A tyrosine on one helix of the target, an RNA polymerase sigma factor, was the landmark of this site: side chains from two loops of the starting nanobody gathered around it. Sigma factors direct bacterial RNA polymerase to promoters.

Target sequence: MDARAFTEQYRTIYQDLYRFALYTMRNPHDAEDAVSEAVLAGYTGMEGLRKDEAFKSWMFTITANVCRKKLRQQPPEPIDQVPEQPDDGPDAATALAVRQLFGQLPDEERVIVAMAVFGGYSSKEVGALLNLNPNTVRSKHKRALAKLAGQLKDVS

Starting nanobody: EVQLLESGGGEVQPGGSLRLSCAASGSDVRDYPMSWYRQAPGKQREWVSTILPEDLILYAESVKGRFTISRDNAKNTLYLQMSSLRAEDTAVYYCARHDKSKRIGGNEPAYWGQGTLVTVKP

Predicted structure:
């Protein structure tokens, strides 16, 4: 992949990458750091991408691994209460509530669910991309979705 | 030998402006991803902005619309134009150059400048 193609394809996926990082990390600052680090890693390694159609999954994999590294290296802190998008009306309030529910998930479950929601990946695909056991991914994904669905159903 | 030398830091009032410069030697700023980072007292270093060789530019949300990264290839110099400065922008600002990484997710800057202090008075 050349740099022109990288830039063009990044613009098509950057919002989903940012949302993935935002819902995975504990605060918006760490999400921005994770995306910037992932974009740099993708740019400097783009010669290794043999097929341009794999760009989205490749960037999501890089971003997920950056997020996982950052979560392991820092002591757990409460999810940041600072709203990044609450001034955008009712949709912003709903997005904040959903992000807070994601924050209640264990880190690995949160990464898996965020990959499925924002990347569009099945449990098998998440397992292959992150080098995880696909049966474990499926179990954790189902469990996390059940937690999120129960939480949303109980909120009026 | 790659060296990065920041300048342009100083004291400024809220709402004011500063332009930081990063003079590079030993490599061409055009050929590498270049970044600005900052570190406030007692805080972790945080990413501010990045410019890629193809002029794809990324900003942290906290500075978007207020800061502008650019470079002058003839002078081999990276710039950060800061405007509408706020107290929370007070930090030591670092210029950094990235290299290619063979390891996915391992992409820390290869070279750092010494830093230049920006102080926004209350």
């Amino acid at each position: 992949m050349d740099a022109r193609a990288f830039t063009e394809q990044y613009r098509t996926i950057y919002q989903d990458l940012y949302r993935f990082a935002l819902y995975t990390m504990r605060n918006p600052h760490d999400a921005e750091d994770a995306v910037s680090e992932a974009v740099l890693a993708g740019y400097t390694g783009m010669e290794g991408l043999r097929k341009d159609e794999a760009f989205k999954s490749w960037m999501f994999t890089i971003t997920a691994n950056v997020c996982r590294k950052k979560l392991r290296q820092q002591p757990p802190e409460p999810i940041d209460q600072v709203p990044e998008q609450p001034d955008d009306g009712p949709d912003a309030a709903t997005a904040l509530a959903v992000r807070q529910l994601f924050g209640q998930l264990p880190d690995e479950e949160r990464v898996i669910v965020a990959m499925a929601v924002f990347g569009g990946y099945s449990s098998k695909e998440v397992g292959a991309l992150l080098n995880l056991n696909p049966n474990t991914v499926r179990s954790k994904h189902k469990r996390a979705l059940a937690k999120l669905a129960g939480q949303l159903k109980d909120v009026s | 030998e790659v060296q990065l030398l920041e300048s342009g830091g100083g004291e400024v009032q809220p709402g004011g402006s500063l332009r930081l410069s990063c003079a590079a030697s030993g490599s061409d700023v055009r050929d590498y991803p270049m970044s600005w980072y900052r570190q406030a007292p007692g805080k972790q270093r945080e990413w501010v902005s990045t410019i890629l060789p193809e002029d794809l530019i990324l900003y942290a949300e906290s500075v978007k619309g207020r800061f502008t990264i650019s470079r002058d290839n003839a002078k081999n110099t990276l710039y950060l134009q800061m405007s509408s400065l706020r107290a929370e922008d007070t930090a030591v600002y670092y210029c950094a150059r990235h290299d290619k990484s063979k390891r996915i997710g391992g992409n820390e800057p290869a070279y750092w400048g010494q830093g230049t202090l920006v102080t926004v008075k209350p």

Residues were numbered sequentially along each chain, without an antibody numbering scheme. The landmark, target Tyr43, lay a helical turn from Val39 and Leu40, forming a largely nonpolar patch flanked by Glu37 and Glu47. All structures and binding outcomes described here were computational predictions, not measurements. Each design was compared with the parent sequence, meaning the best one found up to that point.

## Design 1: position 33

The CDR1 edit p.Pro33Ser lowered predicted affinity. The binder's proline had rested against target Leu40 and Tyr43, whereas the serine variant could not be placed reliably. A small polar side chain was probably a poor substitute for a rigid, nonpolar ring on this patch.

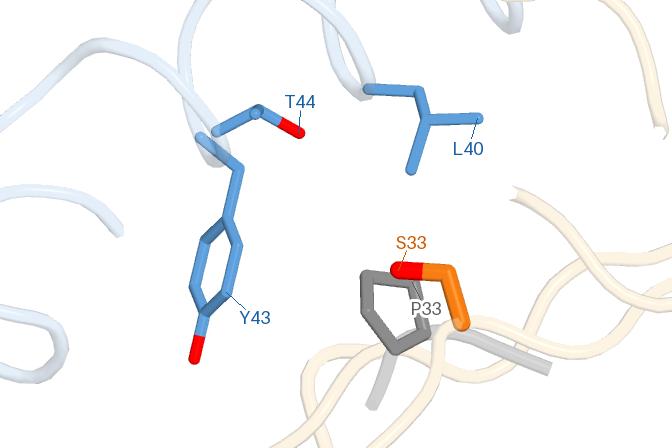
The edit p.Pro33Ser, with the old side chain in gray, the new one in orange, and target Leu40, Tyr43 and Thr44 in blue. Here and below, any dashes link polar atoms that lie close in one sampled model; some don't hold up in repeat predictions, and the text doesn't count them.

## Design 2: position 100

In CDR3, p.Lys100Leu was predicted to be tolerated. A salt bridge to target Glu47 gave way to a glancing contact with Thr44, and binder Ile104 lost its packing against target Ile62. Neither interaction appeared essential; exposed salt bridges often contribute little because water competes for both charges. With no gain, the edit was not kept.

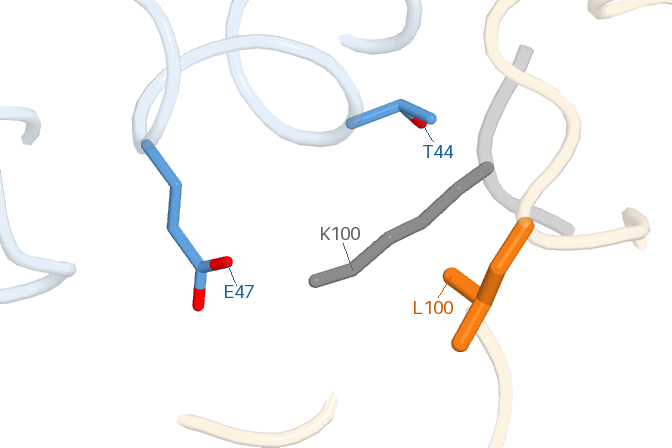
The edit p.Lys100Leu beside target Thr44 and Glu47.

## Design 3: position 52

Predicted affinity was about the same after p.Leu52Phe in CDR2, so the parent sequence stood. Leucine had packed against target Tyr43, and phenylalanine reached Val39 and Leu40 as well. There was evidently room for the ring, but the wider contact brought no computed benefit.

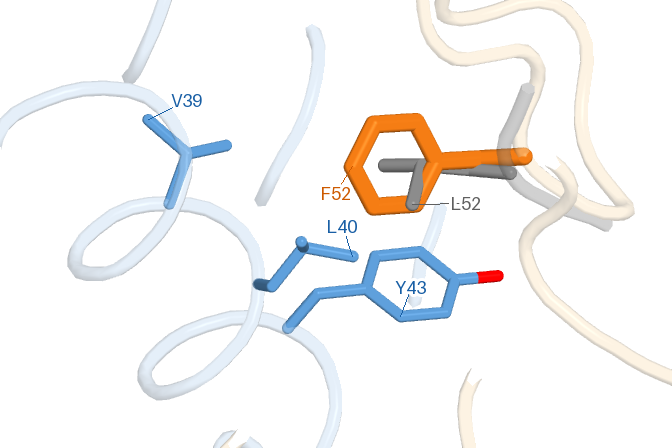
The edit p.Leu52Phe with target Val39, Leu40 and Tyr43.

## Design 4: position 104

The calculation was indifferent to p.Ile104Val in CDR3, and isoleucine stayed. Valine, one carbon smaller, no longer held a steady contact with target Ile62. As in design 2, this piece of packing seemed dispensable.

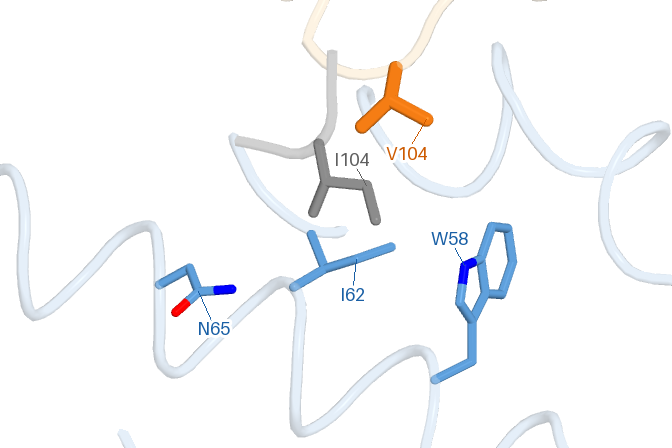
The edit p.Ile104Val near target Trp58, Ile62 and Asn65.

## Design 5: position 105

The CDR3 edit p.Gly105Arg left predicted affinity essentially unchanged and was not carried forward. Glycine had only grazed target Ala41, and arginine found no lasting partner. Its long, charged side chain presumably remained in solvent.

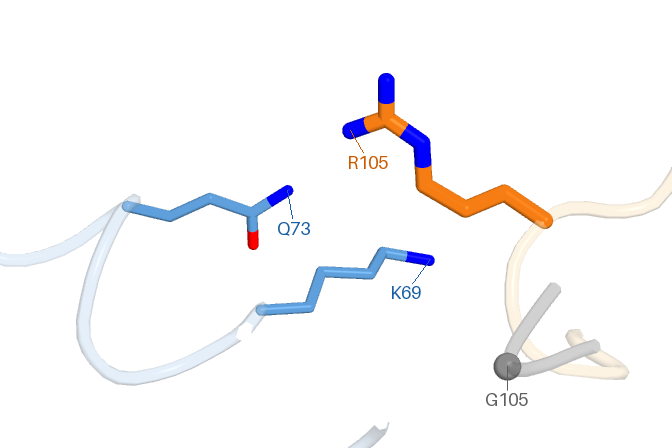
The edit p.Gly105Arg with target Lys69 and Gln73, the old binder overlaid on the new pose.

## Design 6: position 56

In CDR2, p.Leu56His was predicted to be damaging. Leucine had lain against the ring of target Tyr10, but with histidine no dependable binding arrangement emerged. The more polar imidazole may have been unable to reproduce that hydrophobic contact.

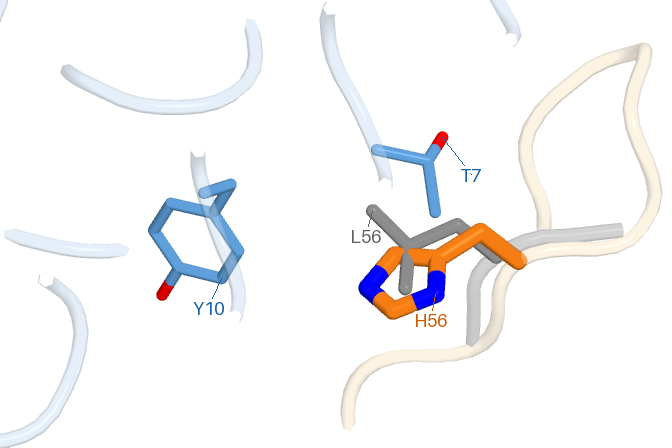
The edit p.Leu56His beside target Thr7 and Tyr10.

## Design 7: position 107

With p.Asn107Tyr in CDR3, predicted affinity was higher. Asparagine had touched target Leu40 and Ala41 and formed a hydrogen bond to the Leu40 backbone. Tyrosine gave up that bond and packed against Glu37 and Ala41. Alanine's small side chain leaves a shallow space on a helix, and covering it with a flat ring plausibly outweighed the lost bond. This design became the parent sequence.

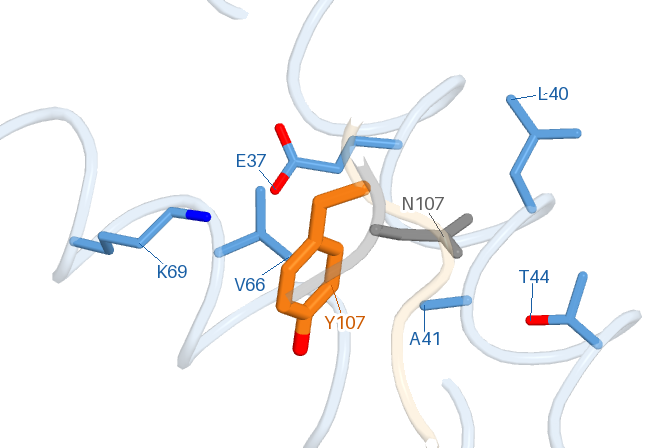
The edit p.Asn107Tyr among target residues including Glu37, Leu40, Ala41 and Thr44.

## Design 8: position 102

Added to the Tyr107 parent sequence, p.Lys102Pro was strongly disfavored by the calculation. The lysine had made no consistent contact with the target, yet the variant yielded no trustworthy pose, so lost side-chain contacts could not explain the result. Proline restricts the backbone and removes an amide hydrogen, which may have distorted CDR3.

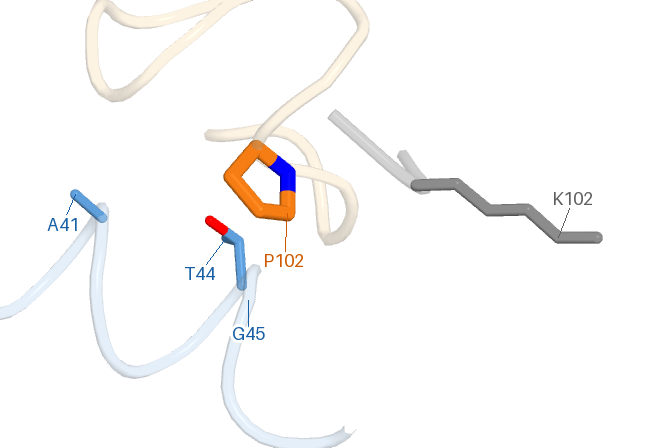
The p.Lys102Pro variant overlaid on the earlier design's pose, with target Ala41, Thr44 and Gly45.

## Design 9: position 99

Predicted affinity was lower with p.Asp99Asn in CDR3. Both side chains merely brushed target Thr44, leaving the difference unexplained by contacts. One possibility was that the aspartate's charge helped organize the binder's own loop.

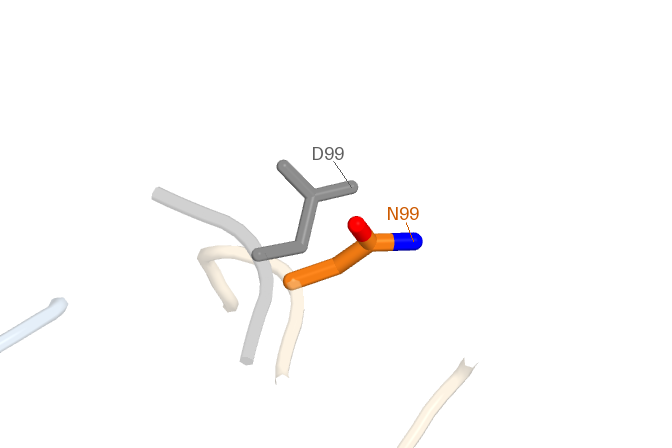
The edit p.Asp99Asn, with no target residue near enough to draw.

## Design 10: position 56

The edit p.Leu56Val was predicted to be severely damaging. In the parent sequence, this leucine nestled among target Thr7, Tyr10 and Arg11; the valine variant could not be positioned with confidence. Valine is nonpolar but shorter, and branches next to the backbone. Together with the histidine result, this suggested a need for leucine's reach and shape as well as its hydrophobicity.

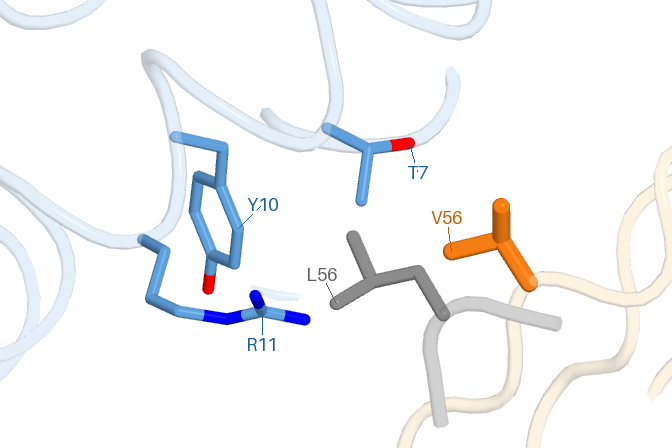
The edit p.Leu56Val with target Thr7, Tyr10 and Arg11.

## Design 11: position 52

After p.Leu52Trp, predicted affinity was much lower. Where leucine had sat against target Tyr43, tryptophan left the complex without a reliable arrangement. Since phenylalanine had been tolerated, the likely problem was the bulk of the double ring rather than aromatic character itself.

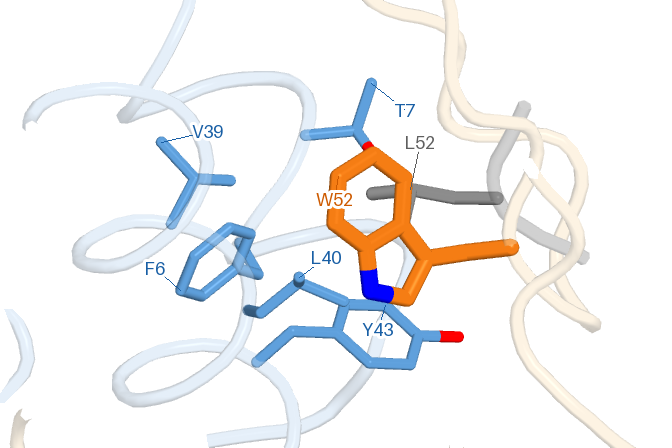
The edit p.Leu52Trp among target Phe6, Thr7, Val39, Leu40 and Tyr43.

## Design 12: position 55

The CDR2 edit p.Asp55Ala was predicted to be tolerated, though with no advantage, and was not retained. Neither residue engaged the target steadily, consistent with a side chain that contributed little to the interface.

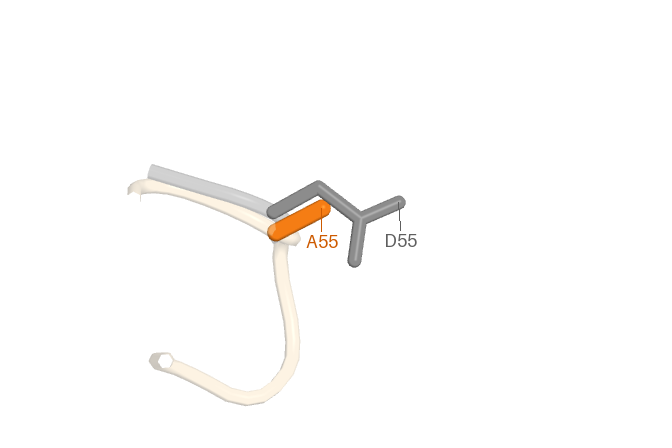
The edit p.Asp55Ala, with no target residue close enough to be shown.

## Design 13: position 107

The calculation disfavored p.Tyr107Trp. Tryptophan kept tyrosine's contact with target Glu37 and added Leu40 and Thr44, but lost Ala41. The larger ring may have bridged the space over the alanine without settling into it. Tyrosine thus fared better than both a smaller and a larger residue.

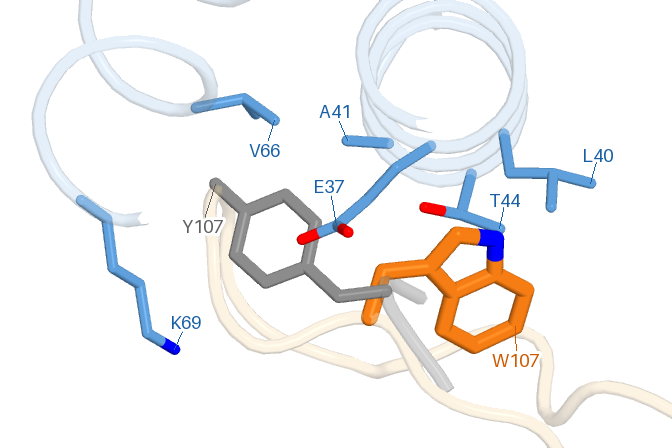
The edit p.Tyr107Trp among target residues including Glu37, Leu40, Ala41 and Thr44.

## Design 14: position 53

In CDR2, p.Pro53Ile gave lower predicted affinity. Isoleucine still touched target Tyr43, as proline had, but its neighbors rearranged. Binder Glu54 lost its hydrogen bond to Tyr43 and its packing against Ala3 and Tyr43. Meanwhile binder Leu52 reached target Leu40, binder Leu56 reached target Phe6, and binder Asp55 gained a backbone hydrogen bond to target Arg11. These gains apparently did not compensate, suggesting that proline had held the loop in a shape that presented Glu54 to the tyrosine.

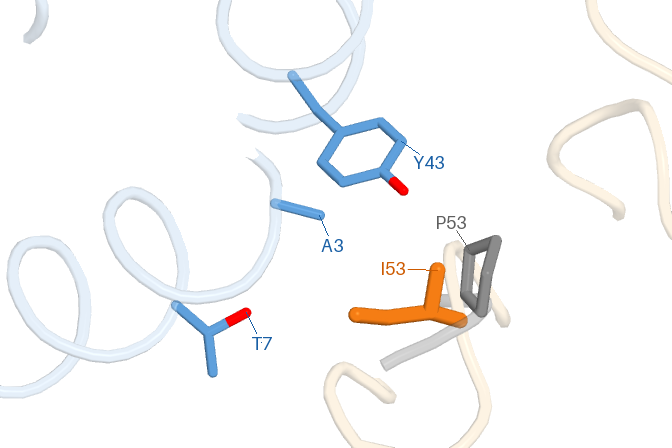
The edit p.Pro53Ile beside target Ala3, Thr7 and Tyr43.

## Design 15: position 105

The edit p.Gly105Tyr was predicted to be highly advantageous and was kept. Glycine had made no stable target contact in the parent sequence, whereas tyrosine packed against target Ile62 and Asn65 and hydrogen-bonded to the latter. Binder Ser101 also gained a backbone-to-backbone hydrogen bond with target Thr44, while binder Pro33 and Leu58 lost contact with target Leu40 and Val39, respectively. A ring tipped with a hydroxyl probably suited this mixed nonpolar and polar surface. Size alone seemed insufficient, because arginine had brought no gain, albeit in an earlier parent sequence.

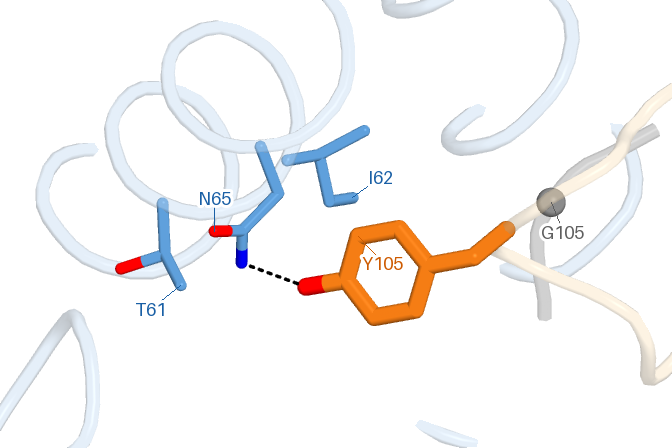
The edit p.Gly105Tyr with target Thr61, Ile62 and Asn65, the old binder overlaid on the new pose.

## What the predictions favored

The best design overall carried p.Gly105Tyr/p.Asn107Tyr. Its predicted affinity was much higher than that of the starting nanobody, although its interface was modelled with only moderate confidence.

Final nanobody: EVQLLESGGGEVQPGGSLRLSCAASGSDVRDYPMSWYRQAPGKQREWVSTILPEDLILYAESVKGRFTISRDNAKNTLYLQMSSLRAEDTAVYYCARHDKSKRIYGYEPAYWGQGTLVTVKP

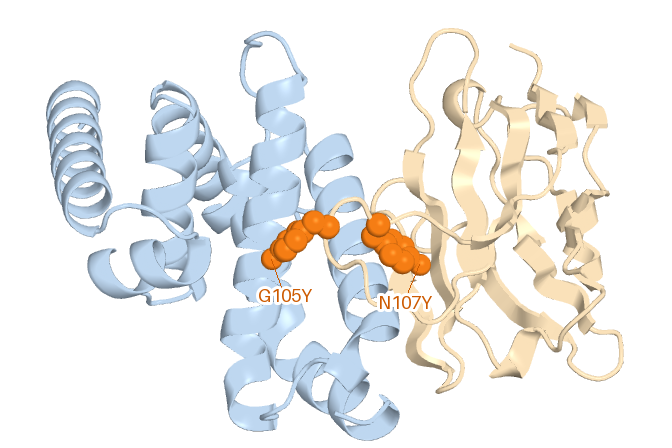
The whole final complex, with the target in pale blue, the binder in pale orange, and the side chains changed by p.Gly105Tyr/p.Asn107Tyr as orange spheres.

The predictions favored a binder that surrounded target Tyr43 with rigid prolines at 33 and 53, a leucine or phenylalanine at 52, and a hydrogen bond from Glu54. They also favored leucine at binder position 56, against target Thr7, Tyr10 and Arg11. The gains came from two CDR3 tyrosines: Tyr107, which finally lay over target Leu40, Ala41 and Thr44, and Tyr105, which reached target Ile62 and Asn65. Binder positions 55, 100 and 104 each tolerated the one substitution tried, while His98 and the framework contacts at 46, 47 and 61 went untested.

The binder changes to avoid, by these calculations, were tryptophan at 52 or 107, histidine or valine at 56, and edits liable to disturb loop shape: replacing either interface proline, introducing proline at 102, or neutralizing Asp99. Overall, the modelled target preferred closely sized nonpolar side chains and tyrosine rings, presented to its helices by loops that kept their shape.